Interviewer: A phenylalanine juts from a helix of our target, a ferritin/DPS domain-containing protein, and a 66-residue minibinder lies across it.

The target sequence is: MVTRHQKESHHQPNWCSAPEPYPVPRAERPNLYYAMLLLEDYTGVISEFTAATQYFHHSLRFQEGYDDLAELLECISITEMLHMQLLGETIQLLGSDPKFRTITENRPDYWQATYVYYGEGLYDRLSADIAAEISAIKQYRHHQQIINDCHVKELLGRIILDEECHLQLFREAAKKYCGQTEEESP

The starting binder is: MTEAELLDYLIEEAKEAADEAYEDLAEAASSPEDDDEAAERVERAFFRFMRIALRLAQLRRERRRV

Predicted structure:
């Protein structure tokens, strides 16, 4: 909880993010099923943890010769870490411990480095990052439809704004560096 | 040293620290064990990495204001 009542000071959007402020995490009441859904978004195969680590790795690989791309991926990776903080706080309010595992049929599935697509080269990595954003948006919209907690839905909606921004930025980067005119939207 | 030059120095130090923390995280997450102790190592490595990455973001924000 922020003690100075300046809640947006450590939740301020980055330059690679949508401009709207982040909501303070809240929940109407505990709900372990909703917590399970958010644990998937937090640390699953399609998750903020997977995205943050993947994008940071790609940033490291782009530092020579592609400095603006490396800075973009760094900014987006850090934004995904901020999403993890928001999700983790919300998971706690819903009654679960935000450990780095999902829960399926009462069994934990711990996060694994094999979830990350390290990739090779510029096009391969950017294509994977575009795919990751598309998958994240789809999963968040699905969870948003399932969940009947207005505070949780608001948070997911705000995160989706960032993911849409990330997707656009990655598509622009792919066009700039790879000559892609895309449209891989199905 | 100007404020801009100091911030550039601190940013480079934070980038190096973040790179090291990321490599430690990657090593922890590559362990073949799938148990609570392995998960705790990943958690510690990630939170250390995250703290450094957030400091880097803060430094870059301050640099843009100078």
């Amino acid at each position: 909880m922020v003690t100075r009542h300046q809640k947006e000071s450590h939740h301020q959007p980055n330059w690679c993010s949508a401009p709207e402020p982040y909501p303070v995490p809240r929940a109407e009441r505990p709900n372990l099923y909703y917590a399970m859904l958010l644990l998937e978004d937090y640390t699953g195969v399609i998750s903020e943890f997977t995205a943050a680590t993947q994008y940071f790795h790609h940033s490291l690989r782009f530092q020579e010769g592609y400095d603006d791309l490396a800075e973009l991926l760094e900014c987006i990776s850090i934004t995904e870490m901020l999403h993890m903080q928001l999700l983790g706080e919300t998971i706690q309010l819903l009654g679960s411990d935000p450990k780095f595992r999902t829960i399926t049929e009462n069994r934990p599935d711990y996060w694994q480095a094999t979830y990350v697509y390290y990739g090779e080269g510029l096009y391969d990595r950017l294509s994977a990052d575009i795919a990751a954003e598309i998958s994240a948006i789809k999963q968040y919209r699905h969870h948003q439809q399932i969940i009947n907690d207005c505070h949780v839905k608001e948070l997911l909606g705000r995160i989706i704004l960032d993911e849409e921004c990330h997707l656009q930025l990655f598509r622009e980067a792919a066009k700039k560096y790879c000559g892609q005119t895309e449209e891989e939207s199905p | 040293m100007t404020e801009a030059e100091l911030l550039d120095y601190l940013i480079e130090e934070a980038k190096e620290a973040a790179d090291e923390a990321y490599e430690d995280l990657a090593e922890a997450a590559s362990s073949p064990e799938d148990d609570d102790e392995a998960a705790e190592r990943v958690e510690r490595a990630f939170f250390r990495f995250m703290r450094i990455a957030l400091r880097l973001a803060q430094l870059r924000r301050e640099r843009r204001r100078v």

How do they meet?

Designer: Both binder helices touch that ring, the target's Phe56. The second also runs past the target's Tyr110, Phe100 and Met81 to its acidic Glu74. All structures and outcomes here are computed, so experiments might show something different.

Interviewer: We begin with lysine in place of Met50, which sits on the binder's second helix against the target's Met81 and Gln85. How is binding affected?

Designer: Very positively, by prediction, and this becomes the baseline. Lys50 keeps Met81 but leaves Gln85, and binder Phe47 loses target Phe100. Lysine's carbon chain may pack while its charge stays in water, though the contacts don't explain so large a gain.

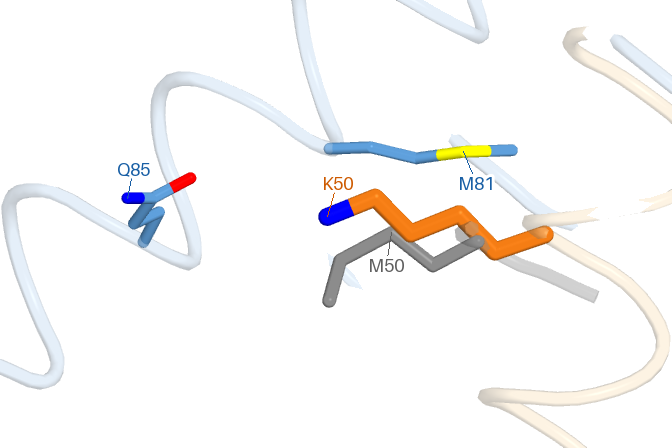
Lysine in place of Met50 near target Met81 and Gln85, with the old side chain gray, the new one orange and target residues blue. Dashes in these pictures mark polar contacts in a single prediction; only those that persist from model to model count as bonds in the text.

Interviewer: Binder Leu25 grazes target Phe49 and Thr53, while Arg60 forms a salt bridge with target Glu74. Does glutamine in place of Leu25, with asparagine in place of Arg60, improve binding?

Designer: No, predicted binding is far worse, with no reliable placement of the binder. Losing either the hydrophobic side chain or the positive charge could be responsible.

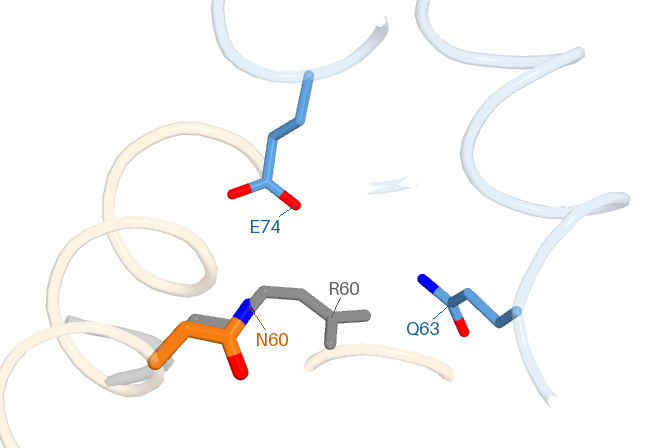
Asparagine in place of Arg60, overlaid on the earlier pose, near target Gln63 and Glu74.

Interviewer: Take lysine in place of Asp34, a loop residue against target Tyr110, and phenylalanine in place of Ala57, which scarcely reaches target Glu74 and Ile78. Favourable or unfavourable?

Designer: Favourable in the model, and both join the baseline. Lys34 only brushes target Tyr110 and Gln112, while Phe57 settles against target Asn14, Cys75 and Ile78. The ring plausibly fills space alanine leaves empty, but the trial doesn't separate the two substitutions.

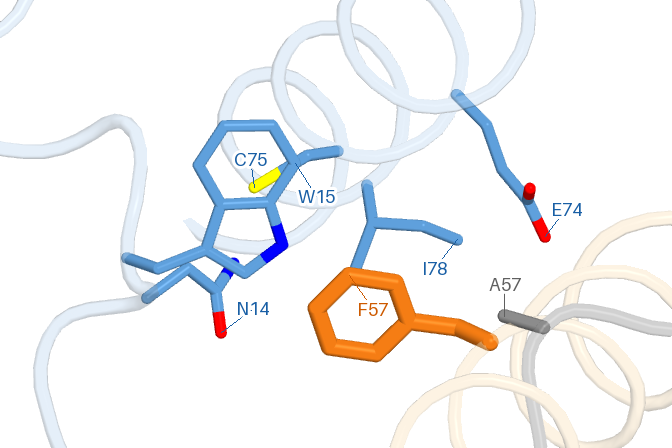
Phenylalanine in place of Ala57, among target Asn14, Trp15, Glu74, Cys75 and Ile78.

Interviewer: Binder Arg60 now pairs with target Glu71 and Glu74. With methionine in place of Arg60, does the variant bind less well than the baseline?

Designer: Yes, it is predicted to bind far less well. Met60 hardly meets Glu74, both salt bridges disappear, and binder Leu56 loses Glu74 too. Methionine offers length without charge, which suggests this acidic patch needs a positive partner.

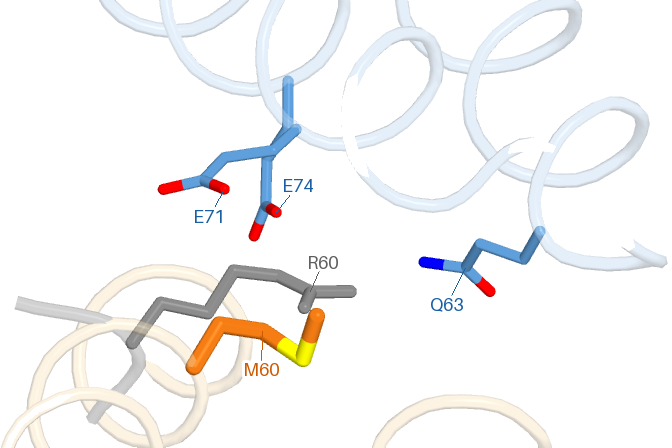
Methionine in place of Arg60, beside target Gln63, Glu71 and Glu74.

Interviewer: Binder Val42 rests on the target's Phe49, and the binder's own Phe49 on target Phe56 and Met81. What is the expected effect of serine in place of Val42 and histidine in place of Phe49?

Designer: They are expected to diminish binding sharply, and no dependable complex emerges. Both put polar groups into hydrophobic contacts, where shedding water probably costs more than the packing repays.

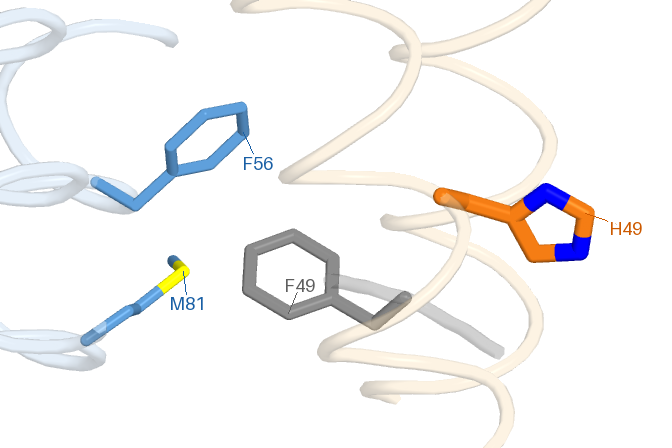
Histidine in place of binder Phe49, overlaid on the earlier pose, near target Phe56 and Met81.

Interviewer: Binder Glu43 lies against target Phe100 and hydrogen-bonds to its backbone. Can a variant with leucine in place of Glu43 out-bind the baseline?

Designer: No, it falls far short in the prediction. Leucine still touches Phe100, but its side chain cannot accept a hydrogen bond, the likely cause. Binder Arg60 also loses its packing against target Glu74.

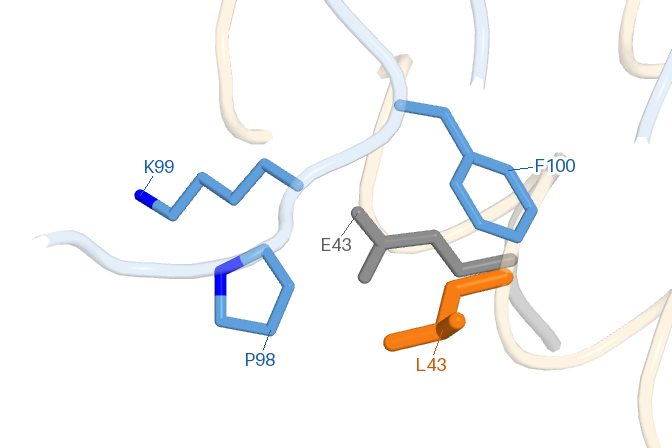
Leucine in place of Glu43, beside target Pro98, Lys99 and Phe100.

Interviewer: Binder Phe49 contacts target Phe56 and shares target Met81 with Lys50. How is binding affected by aspartate in place of Phe49 and leucine in place of Lys50?

Designer: Very negatively, according to the model, which finds no convincing bound arrangement. Burying a carboxylate against those hydrophobic residues is probably costly, although giving up Lys50 may hurt as well.

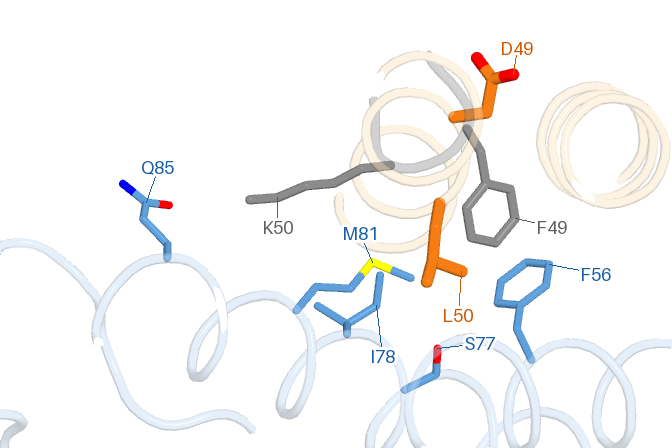
Aspartate in place of binder Phe49 and leucine in place of Lys50, overlaid on the earlier pose, near target Phe56, Ile78, Met81 and Gln85.

Interviewer: Binder Lys15, on the first helix, touches target Gln63, and Glu43 holds target Phe100. Does methionine in place of Lys15, together with leucine in place of Glu43, make binding better?

Designer: No, computed binding is worse. Met15 keeps Gln63, and Leu43 again touches Phe100 without the hydrogen bond. The drop is smaller than with Leu43 alone, so methionine may compensate partly, though the contacts don't show how.

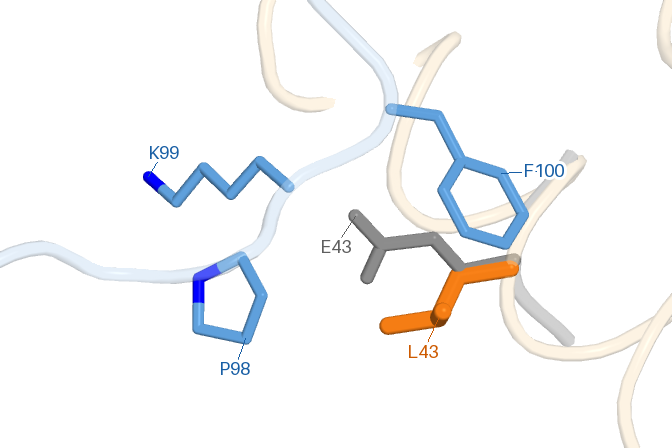
Leucine in place of Glu43, with target Pro98, Lys99 and Phe100.

Interviewer: Consider lysine in place of Arg60, the binder's partner for target Glu71 and Glu74. Is that favourable or unfavourable?

Designer: Neither; it looks neutral in the model, so the baseline keeps arginine. Lys60 retains the salt bridge to Glu74 but loses Glu71. Set beside the methionine result, this suggests that positive charge matters more than arginine's particular shape.

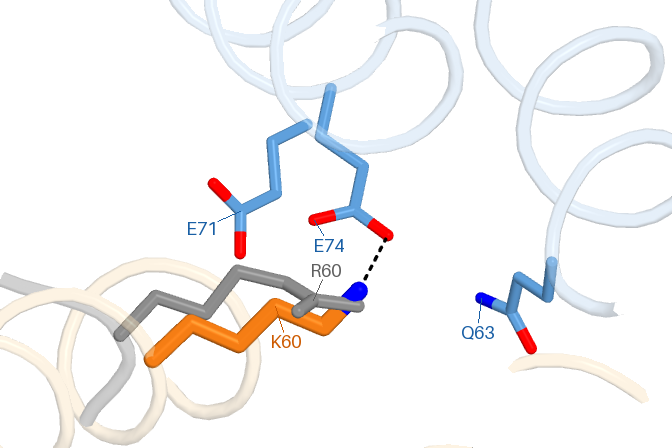
Lysine in place of Arg60, near target Gln63, Glu71 and Glu74.

Interviewer: Binder Ala4 and Asp24, on the first helix, have no lasting contact with the target. With lysine in place of Ala4 and asparagine in place of Asp24, does it bind less well?

Designer: No, just as well by prediction, and neither is kept. The new residues also stay clear of the target, which probably explains the tie, though binder Asp36 picks up contact with target Lys99.

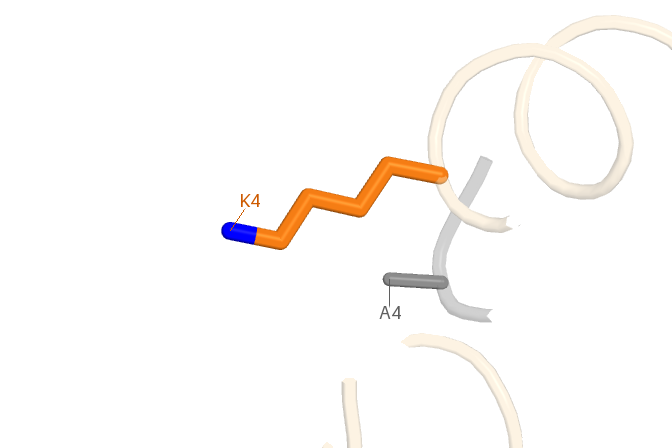
Lysine in place of Ala4, with no target residue close enough to draw.

Interviewer: What should we expect from threonine in place of Lys15, the binder residue lying against target Gln63?

Designer: Essentially no effect on binding is expected, and the baseline stands. The shorter Thr15 only skims target Leu60 and Gln63, and some packing shifts along the binder's second helix. Lysine's contact here seems dispensable.

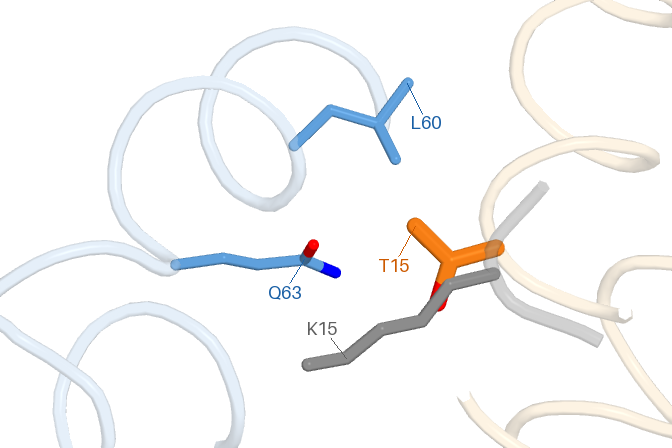
Threonine in place of Lys15, beside target Leu60 and Gln63.

Interviewer: Ala26, on the binder's first helix, only just reaches target Ala113. Can methionine in place of Ala26 beat the baseline?

Designer: Yes, the model says it can, and it is carried forward. Met26 extends to target Trp111, Ala113 and Val116, although binder Tyr22 loses target Tyr118. A long, flexible, nonpolar side chain likely covers hydrophobic loop surface that alanine is too short to reach.

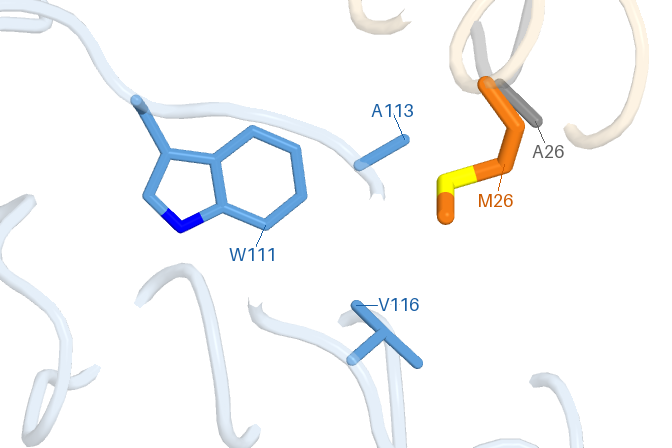
Methionine in place of Ala26, among target Trp111, Ala113 and Val116.

Interviewer: Binder Ala29 nestles against target Trp111 and Ala113, with a backbone hydrogen bond to the latter, and binder Asp36 hydrogen-bonds to target Tyr110. How do leucine in place of Ala29 and methionine in place of Asp36 affect binding?

Designer: Very negatively in the prediction, leaving no trustworthy pose to inspect. Leucine may be too bulky where the backbones approach so closely, and methionine would give up aspartate's hydrogen bond. Either could account for the loss.

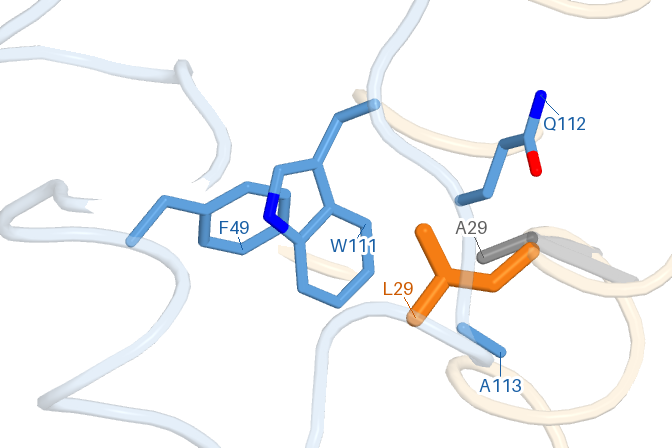
Leucine in place of Ala29, overlaid on the earlier pose, near target Phe49, Trp111, Gln112 and Ala113.

Interviewer: Binder Asp19 grazes target Leu60, while Arg61 has no regular partner on the target. Do lysine in place of Asp19 and glutamate in place of Arg61 improve binding?

Designer: Yes, predicted binding goes up, and both enter the baseline. Lys19 lies against Leu60, and Glu61 brushes target Trp15. Binder Met26 also gains target Thr53, while Phe57 trades target Glu74 for Trp15. Lysine's longer carbon chain may suit leucine better than aspartate does, but neither substitution can take the credit alone.

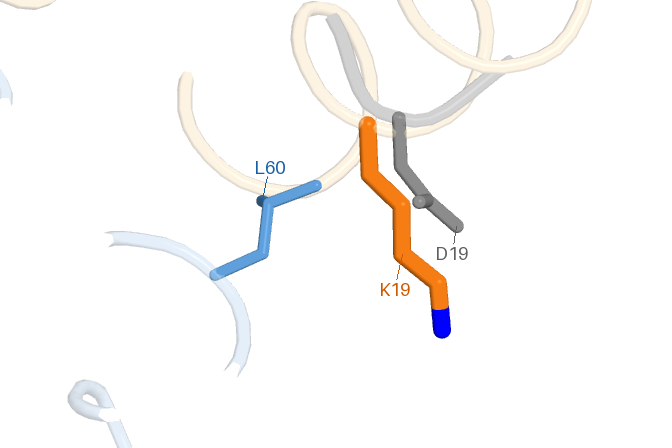
Lysine in place of Asp19, beside target Leu60.

Interviewer: Binder Asp36 now has a salt bridge to target Lys99 as well as its hydrogen bond to Tyr110. Is glutamate in place of Asp36 favourable or unfavourable?

Designer: Neither; it is modelled as neutral, so aspartate stays. Glu36 makes only glancing contact with those partners, but binder Glu43 takes up a salt bridge with Lys99, and Glu61 hydrogen-bonds to target Trp15. Those gains may offset the loss.

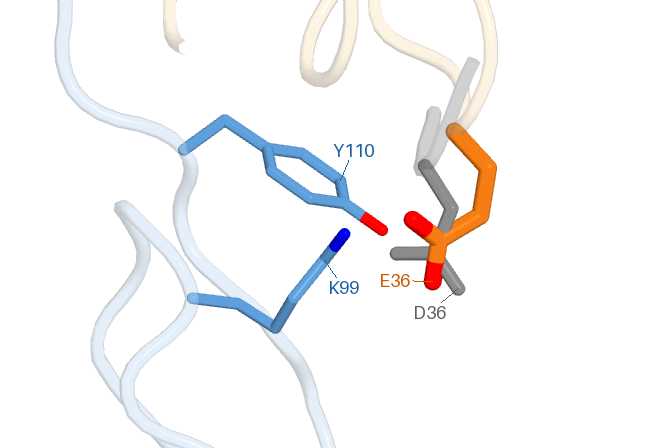
Glutamate in place of Asp36, near target Lys99 and Tyr110.

Interviewer: Binder Ala18 sits against target Phe56, and Ala39 against target Tyr110. With methionine in place of Ala18 and tryptophan in place of Ala39, is binding weaker than the baseline's?

Designer: Yes, it is predicted to be weaker. Both larger residues keep their partners, but binder Glu43 loses its hydrogen bond to target Phe100, Val42 leaves target Phe49, and Tyr22 leaves target Leu60. The added bulk at one or both positions may prop the surfaces apart.

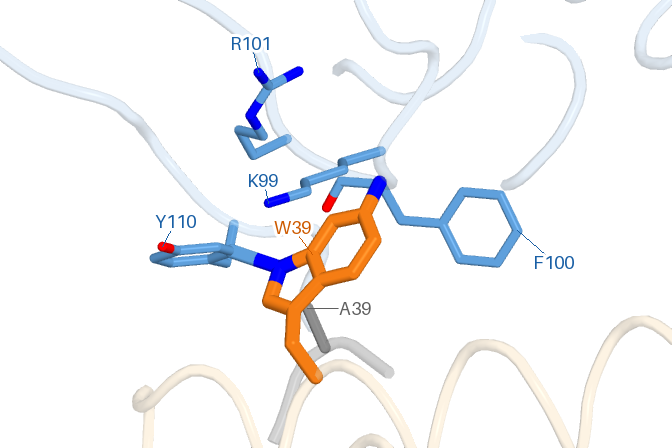
Tryptophan in place of Ala39, among target Lys99, Phe100, Arg101 and Tyr110.

Interviewer: Binder Ala29 adjoins target Trp111 and Ala113, while Ala53 lightly touches target Phe56, Ile78 and Met81. What is expected from serine in place of Ala29 and arginine in place of Ala53?

Designer: They are expected to diminish binding greatly. Yet Ser29 keeps the backbone hydrogen bond and adds target Gln112, while Arg53 presses against those hydrophobic neighbours, forms a salt bridge with target Glu74 and hydrogen-bonds to target Ser77. Meanwhile, binder Tyr22, Met26 and Val42 lose target Leu60, Thr53 and Phe49, respectively. Accommodating the pair may cost more elsewhere than the new contacts return.

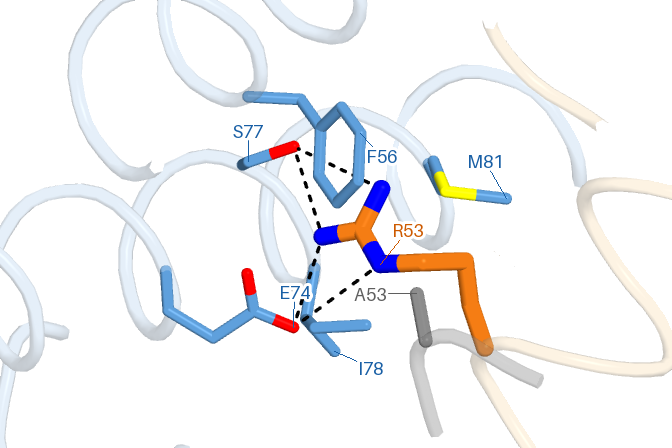
Arginine in place of Ala53, among target Phe56, Glu74, Ser77, Ile78 and Met81.

Interviewer: Which design comes out best overall?

Designer: The one carrying Lys19, Met26, Lys34, Lys50, Phe57 and Glu61. It is predicted to bind far better than the start, with a confidently modelled interface.

Its sequence is: MTEAELLDYLIEEAKEAAKEAYEDLMEAASSPEKDDEAAERVERAFFRFKRIALRLFQLREERRRV

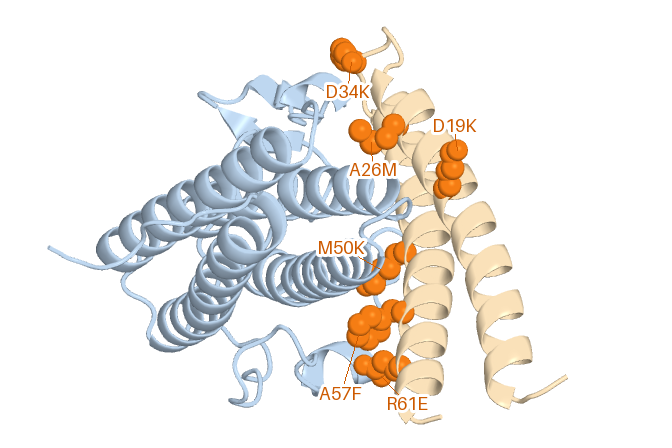
The whole final complex, with the target pale blue, the binder pale orange and side chains that differ from the start as orange spheres.

Interviewer: So what does this target want from a binder?

Designer: The predictions favour a hydrophobic centre, where binder Tyr22, Val42, Phe46 and Phe49 cover the target's Phe49, Phe56 and Met81. Beside it, they favour methionine at binder position 26, reaching the target's Trp111 loop, and lysine over methionine at 50. Phenylalanine at 57 and lysine at 19 also appear useful, though each is supported only as part of a pair.

Around that centre, they favour specific polar partners on the binder: a positive residue at 60 for target Glu74, a hydrogen-bond acceptor at 43 for the backbone of target Phe100, and either acidic residue at 36, near target Lys99 and Tyr110. They disfavour removing the charge at 60 or the hydrogen bond at 43. From paired substitutions, and so less certainly, they also argue against polar residues at binder positions 25, 42 and 49, and against bulky replacements for the alanines at 18, 29, 39 and 53.